The target was the DED domain of rat death effector domain-containing protein: SLHRMFDIVGTHLTHRDVRVLSFLFVDVIDDHERGLIRNGRDFLLALERQGRCDESNFRQVLQLLRIITRHDLLPYVTL

The starting binder was a nanobody (VHH): QVQLQESGGGLVQPGGSLRLSCAASGFTISDYASGWVRQAPGEGREWVSAIVGSGGRTYYADSVKGRFTIARDNVKNTLYLLMDSLKSDDTAVYYCARITIGPSGGGELYVYWGQGTQVTVSS

Predicted starting complex, target first:
Amino acid sequence: SLHRMFDIVGTHLTHRDVRVLSFLFVDVIDDHERGLIRNGRDFLLALERQGRCDESNFRQVLQLLRIITRHDLLPYVTL
Amino acid sequence: QVQLQESGGGLVQPGGSLRLSCAASGFTISDYASGWVRQAPGEGREWVSAIVGSGGRTYYADSVKGRFTIARDNVKNTLYLLMDSLKSDDTAVYYCARITIGPSGGGELYVYWGQGTQVTVSS
């Protein structure tokens, strides 16, 4: 369920969205790992590795979508 | 209490320049990531530029790179957006934002928004 959500949401995140998201985490995710983030799915997996989301808690994913003003993607997180 | 107060918007001709200011109170500007988001009429919001506290690293949207400069003045506790070579496409309300991202998965993730300042680039 979580990784299906990552596939769906990650596909809809544009390159611009991913650039903003990656930058916002510049002090939290080390530069080598950030350099490996190429798309939305990569970013969401990095969030999971940070312990910021799991099968029972995706509130930070919702907050990030609001921060990057992609409110259109919120329904996909709550499937 | 955290407050962000934008100023410096106005009407300018294409090719002109403006400096937007965002006076921060209730927190130290250099301790947090902060930036500028704009919203053109009938459009969604777009991140224009951001700066993070550690090392002062900056982000610019491709549409403004080379024309806009983000800066902080820690003495005045103020964030700036210096806008040069303005185009009609830059017409928007510009919002200042402070972003809080906790260092771990248990930390808070939140954004504080200013009231916005109107920039109009009119031919």

The site was a hydrophobic patch formed by target Val20, Phe23, Leu24, Phe25, Val26, Leu64 and Ile67, with charged and polar residues around it. The binder's CDR2 and nearby framework covered the Phe23 side, while CDR3 ran from Leu24 toward Arg52 and the helix bearing Gln60. Numbering is sequential along each chain and follows no antibody scheme. All structures and effects described here were computed by a structure prediction model, not measured, and real binding may differ.

The first mutant combined I101F, G102Q and L109S in CDR3. Ile101 had rested on target Leu24 and Phe25, the Gly102 backbone had hydrogen-bonded to Arg52, and Leu109 had lain against Gln60, Gln63 and Leu64. The predicted effect was strongly negative. The binder could no longer be placed reliably, perhaps because serine removed a hydrophobic anchor, though any of the substitutions could have contributed.

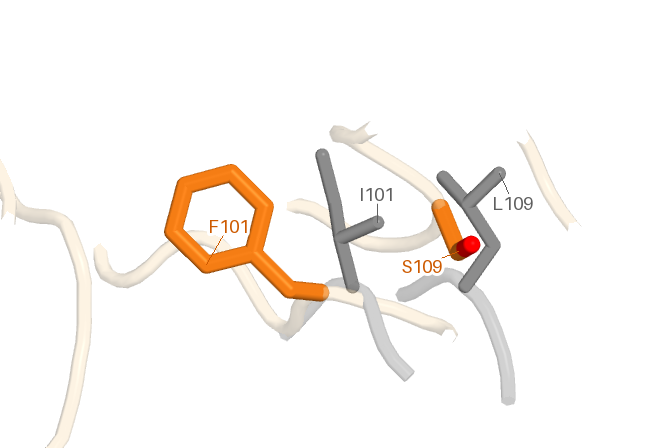
L109S and I101F, with the old binder laid onto the new pose; old side chains are gray, new ones orange, and target residues, when close enough to be drawn, blue. Throughout, dashed lines are the polar contacts of just the one model drawn; some don't hold up in repeat predictions, and the text doesn't count them.

V52Y changed a CDR2 valine that sat against target Phe23 and Val26. This mutant was predicted to bind far worse. Tyrosine kept both partners and added target Asp27, so the contacts did not explain the loss, although the ring may have been too bulky to fit comfortably.

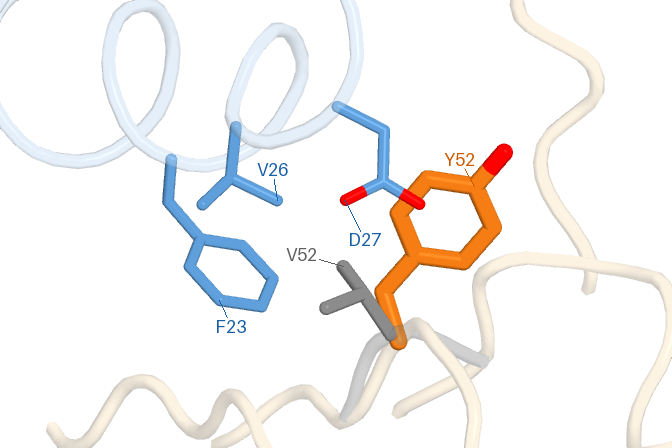
V52Y beside target Phe23, Val26 and Asp27.

P103G, G105P and L109I were made together in CDR3. Pro103 had grazed target Arg52, the Gly105 backbone had bonded to Gln60, and Leu109 had covered the Gln60 helix. The combination was predicted to be neutral and was not kept. In a shifted pose, Pro105 met target Gly51, while Ile109 touched Phe25, Gln60 and Leu64, suggesting that another aliphatic residue could do leucine's job.

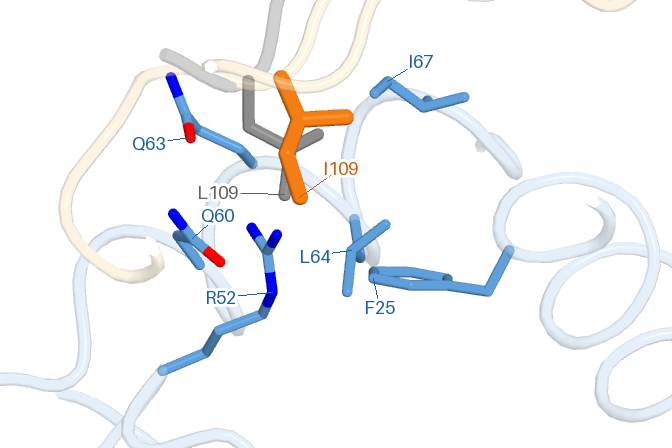
L109I among target Phe25, Gln60, Gln63 and Leu64.

I101W and L109E replaced the binder side chains lying on target Leu24 and Phe25 and on the Gln60 helix, respectively. The pair was predicted to impair binding severely. No dependable pose emerged. A charge beside target Leu64 would plausibly be costly to bury, and tryptophan may have added crowding.

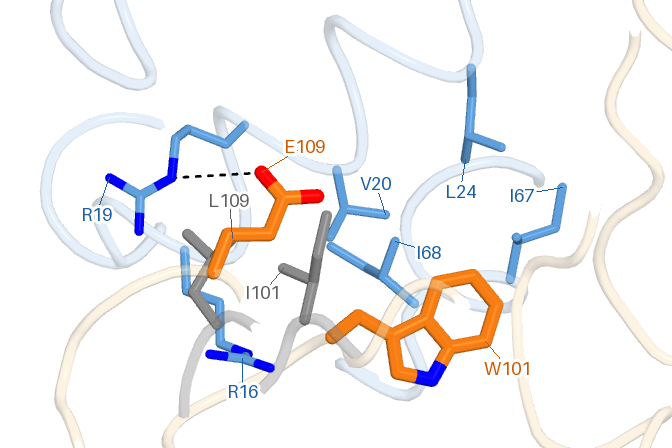
L109E and I101W, with the old binder laid onto the new pose, near target Arg16, Val20, Leu24 and Ile67.

The next mutant carried S54Y, P103W and L109Q. Ser54 in CDR2 and Pro103 had only brushed target Asp27 and Arg52, respectively, whereas Leu109 had been seated on the helix. It was predicted to be highly deleterious, and its placement was uncertain. Another polar residue at binder position 109 was a suspect, but so were the new aromatic rings.

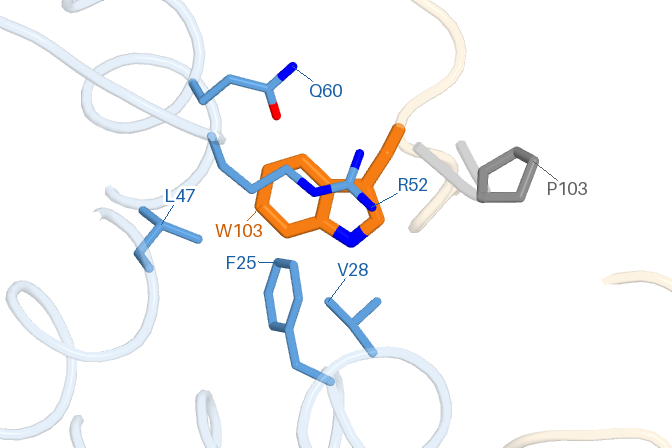
P103W, with the old binder laid onto the new pose, near target Phe25, Val28 and Arg52.

G53K and T58I in CDR2 accompanied G102Y. Gly53 had lacked a steady partner, Thr58 had skimmed target Phe23, and Gly102 had bonded to Arg52. Predicted binding was about unchanged, so the starting sequence remained the working design. All three positions behaved as before, and a salt bridge from binder Glu108 to target Arg59 brought no net gain. The bond at position 102 probably survived because it used the backbone.

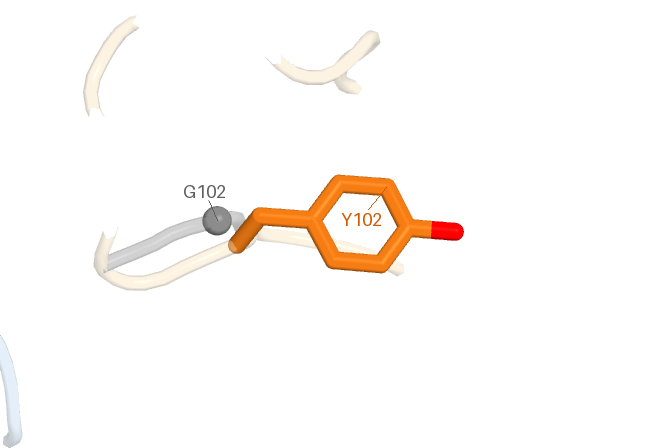
G102Y, with no target residue close enough to be drawn.

G102E alone changed the same glycine, whose backbone held target Arg52. The predicted effect was slightly positive, and this mutant became the working design. Glu102 kept the backbone bond without forming a salt bridge. Longer-range attraction to the arginine or a less flexible loop might account for the small gain.

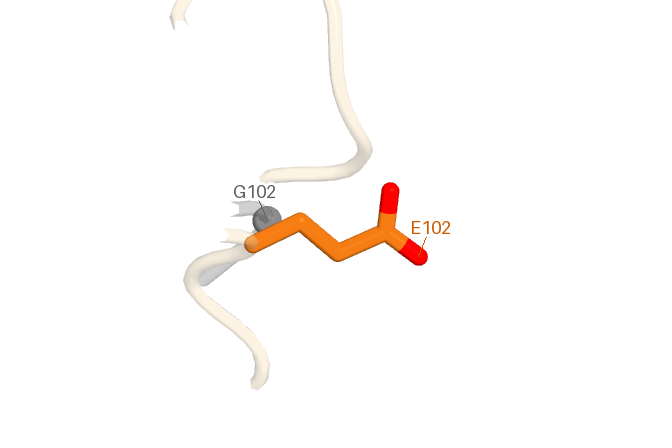
G102E, with no target residue near enough to appear.

S54R was paired with I99V, changing the serine at the edge of target Asp27 and a CDR3 isoleucine resting on Leu24. Together they were predicted to diminish binding. The pose moved, with Val99 touching target Phe23 and Leu24 and Arg54 finding no lasting partner. Since valine preserved hydrophobic packing, arginine seemed the likelier cause.

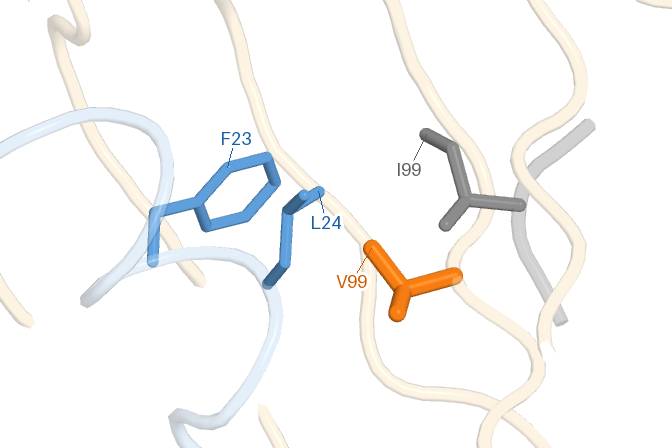
I99V against target Phe23 and Leu24.

S54R was then made by itself, replacing the serine that lightly touched target Asp27. It was predicted to bind worse than the working design, so arginine alone sufficed for a loss. Arg54 formed no stable contact despite the nearby acid, and binder Trp47 and Ile99 lost their hold on target Ile68 and Leu24, respectively. The harm may therefore have been indirect.

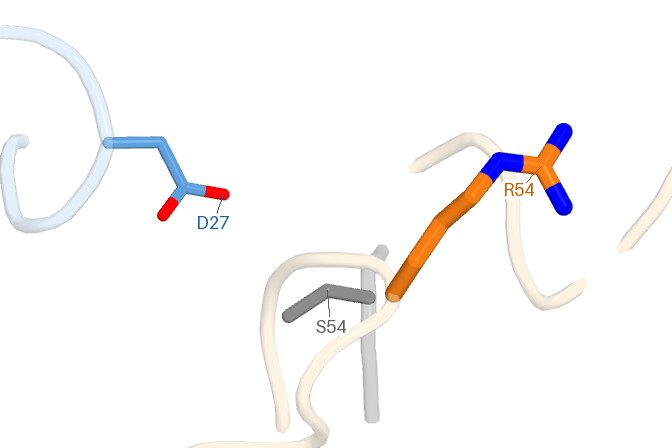
S54R near target Asp27.

Another mutant joined R57Q, T58L and L109T. Arg57 in CDR2 had touched target Val26 and formed a salt bridge with Asp31, close to the like charge of Arg34. Thr58 had grazed target Phe23, and Leu109 had lain along the Gln60 helix. The predicted effect was negative. Gln57 reached target Phe23 and Val26 but gave up the salt bridge, while Thr109 stayed on the helix and hydrogen-bonded to Gln60. Either the lost charge pair or the smaller hydrophobic surface at position 109 could have been responsible.

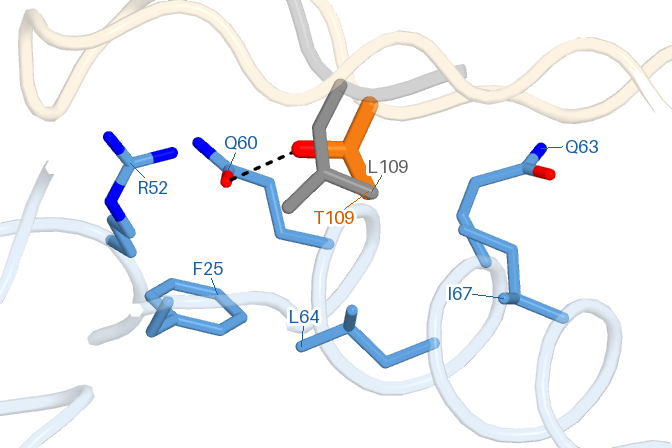
L109T among target Phe25, Gln60, Gln63 and Leu64.

I101L, S104W and G105Y altered CDR3, where Ile101 had covered target Leu24 and Phe25, Ser104 had brushed Arg52, and Gly105 had bonded to Gln60. The set was predicted to be deleterious. Leu101 retained only target Phe25, Trp104 made glancing contacts, and Tyr105 traded the Gln60 bond for packing on Gly51 and Arg52 and a hydrogen bond to Asp54. These peripheral gains apparently did not repay what was lost.

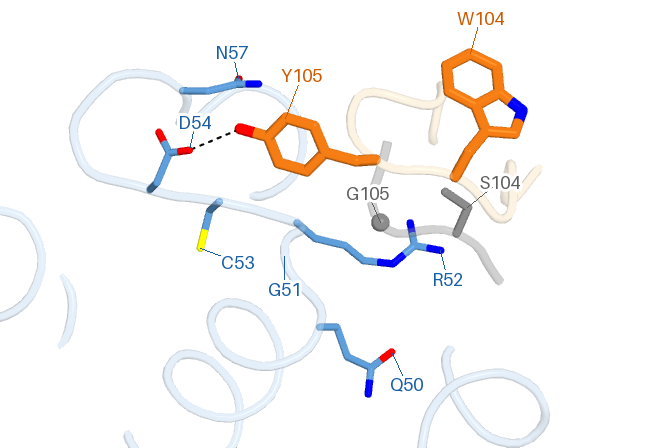
G105Y and S104W near target Gly51, Arg52 and Asp54.

V52K and E102S replaced the valine on target Phe23 and Val26 and the glutamate whose backbone bonded to Arg52. The pair was predicted to improve binding and became the working design. Lys52 lay against target Val26 and Asp27, and Ser102 kept the backbone bond. The binder also shifted, so that its Ala33 engaged target Asp27 and its Val37 met Phe23, while its Arg45 left Thr69. Lysine may have suited this spot by offering a flexible hydrocarbon stem to the valine and a positive charge near the aspartate, but its effect was not separated from that of E102S.

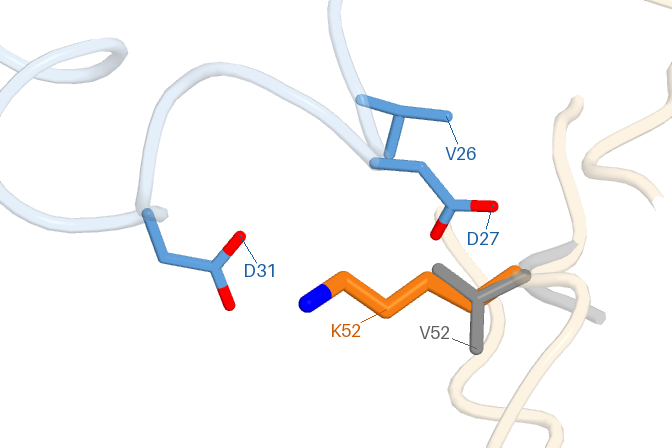
V52K, with the old binder laid onto the new pose, beside target Val26, Asp27 and Asp31.

I99V and P103G followed. In the new pose, Ile99 had contacted target Phe23 and Leu24, and Pro103 had skimmed Val28 and Arg52. The predicted effect was neutral, and neither substitution was retained. Val99 held the same partners and Gly103 stayed marginal, suggesting that a smaller branched side chain was enough at position 99.

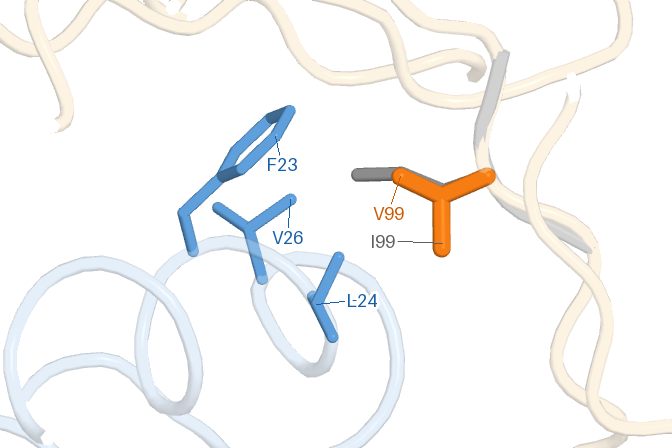
I99V beside target Phe23, Leu24 and Val26.

S34D in CDR1 and S104Q in CDR3 changed serines in faint contact with target Phe23 and Arg52, respectively. The mutant was predicted to bind about as well as the working design, which stood. Asp34 remained at the fringe of target Phe23 and Gln104 had no steady partner, so probably neither contributed much.

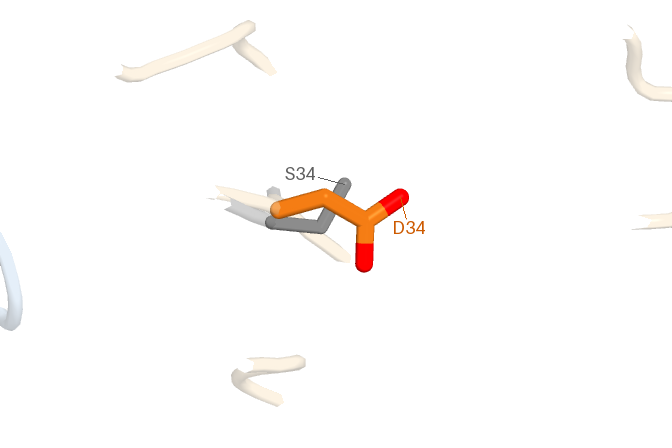
S34D, with no target residue within drawing range.

I99V was next combined with T100N and G105P. Ile99 had rested on target Phe23 and Leu24, Thr100 had made no consistent contact, and the Gly105 backbone had bonded to Gln60. These substitutions were predicted to boost binding slightly, and all were carried forward. Val99 kept its partners, Asn100 stayed unengaged, and Pro105 preserved the bond while adding packing against target Gly51 and Arg52. That packing, or a stiffer loop, may have helped, although proline was not tested alone and had earlier appeared in a neutral mutant.

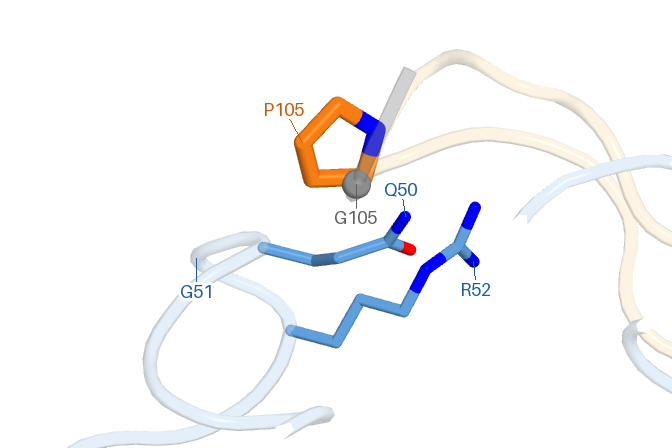
G105P beside target Gln50, Gly51 and Arg52.

S104E put an acid in place of the serine that grazed target Arg52. It was predicted to be neutral and was set aside. Glutamate barely reached the arginine and formed no salt bridge, presumably remaining mostly in solvent.

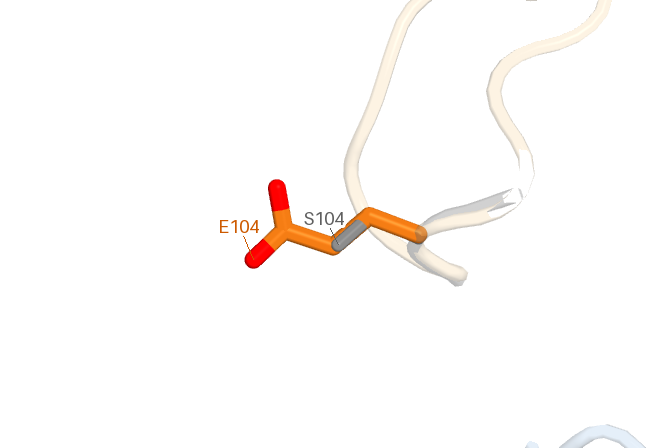
S104E, with no target residue close enough to be shown.

I29L and L109I changed a CDR1 residue with no steady target contact and the leucine lying on target Gln60 and Leu64. Predicted binding hardly moved, and the working design was unchanged. Leu29 stayed off the interface and Ile109 kept both partners, again suggesting that either aliphatic isomer suited the helix.

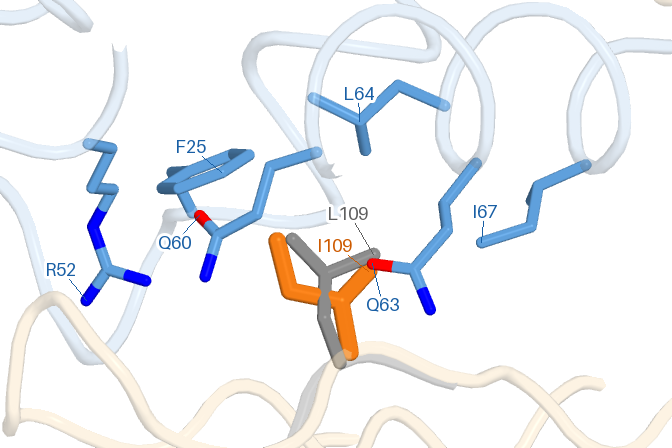
L109I with target Phe25, Gln60, Leu64 and Ile67.

S104G removed the side chain that lightly touched target Arg52. This was predicted neither to improve nor to impair binding, and it was not adopted. Gly104 gained a backbone hydrogen bond to target Arg52, but binder Pro105 lost its contacts with Arg52 and Gln60. The changes may simply have offset each other.

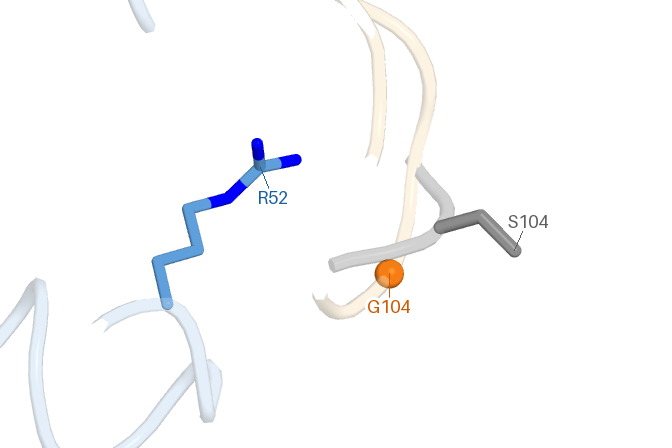
S104G next to target Arg52.

K52V and P103G replaced the lysine resting on target Val26 and the proline skirting Val28 and Arg52. The predicted effect was neutral, leaving the working design in place. Val52 contacted target Phe23 and Val26, and the pose moved back toward the original, with binder Arg45 regaining target Thr69 and binder Ala33 leaving target Asp27. This suggested that position 52 helped select between two poses, and that lysine was not essential in this background.

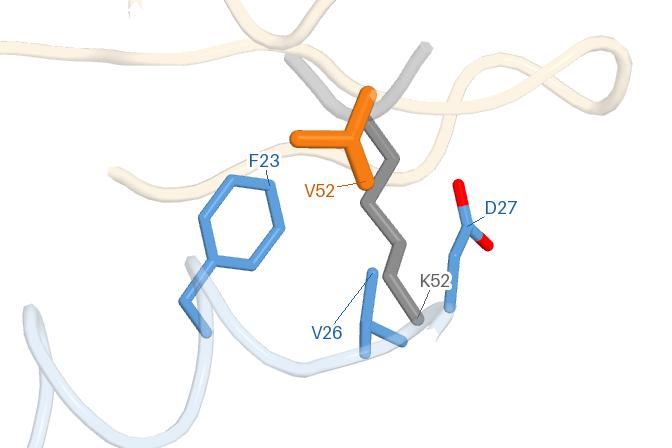
K52V, with the old binder laid onto the new pose, near target Phe23, Val26 and Asp27.

The best design overall differed from the start by V52K, I99V, T100N, G102S and G105P, had a confidently modelled interface, and was predicted to bind far better: QVQLQESGGGLVQPGGSLRLSCAASGFTISDYASGWVRQAPGEGREWVSAIKGSGGRTYYADSVKGRFTIARDNVKNTLYLLMDSLKSDDTAVYYCARVNISPSPGGELYVYWGQGTQVTVSS

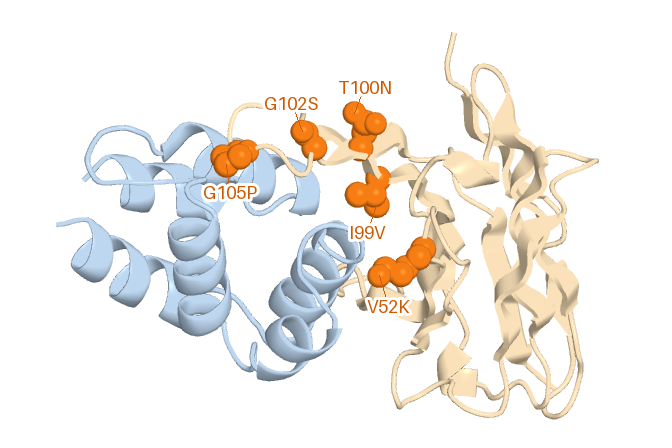
The whole final complex, with the target pale blue, the binder pale orange, and side chains that differ from the start as orange spheres.

The predictions favored a binder that covered the target's hydrophobic patch with nonpolar side chains. Binder Val37, Trp47, Ala50, Ala97 and Val99 surrounded target Phe23, while binder Val99, Ile101 and Val111 covered target Leu24, with Ile101 also reaching Phe25. Leucine or isoleucine suited binder position 109, against target Gln60 and Leu64. At the acidic edge, binder Arg57 and Tyr59 engaged target Asp31, and the backbones of binder Ala33 and Gly53 bonded to target Asp27. Lysine or valine served at binder position 52, beside target Val26. In CDR3, Ser102 and Pro105 held target Arg52 and Gln60 through the backbone, and serine, glutamate and glycine were interchangeable at position 104.

The predictions disfavored tyrosine at binder position 52 and arginine at 54, each tested alone. They also argued against polar residues at 109, replacing Ile101, and giving up the Arg57 salt bridge, though those warnings rested on mutants carrying several substitutions at once.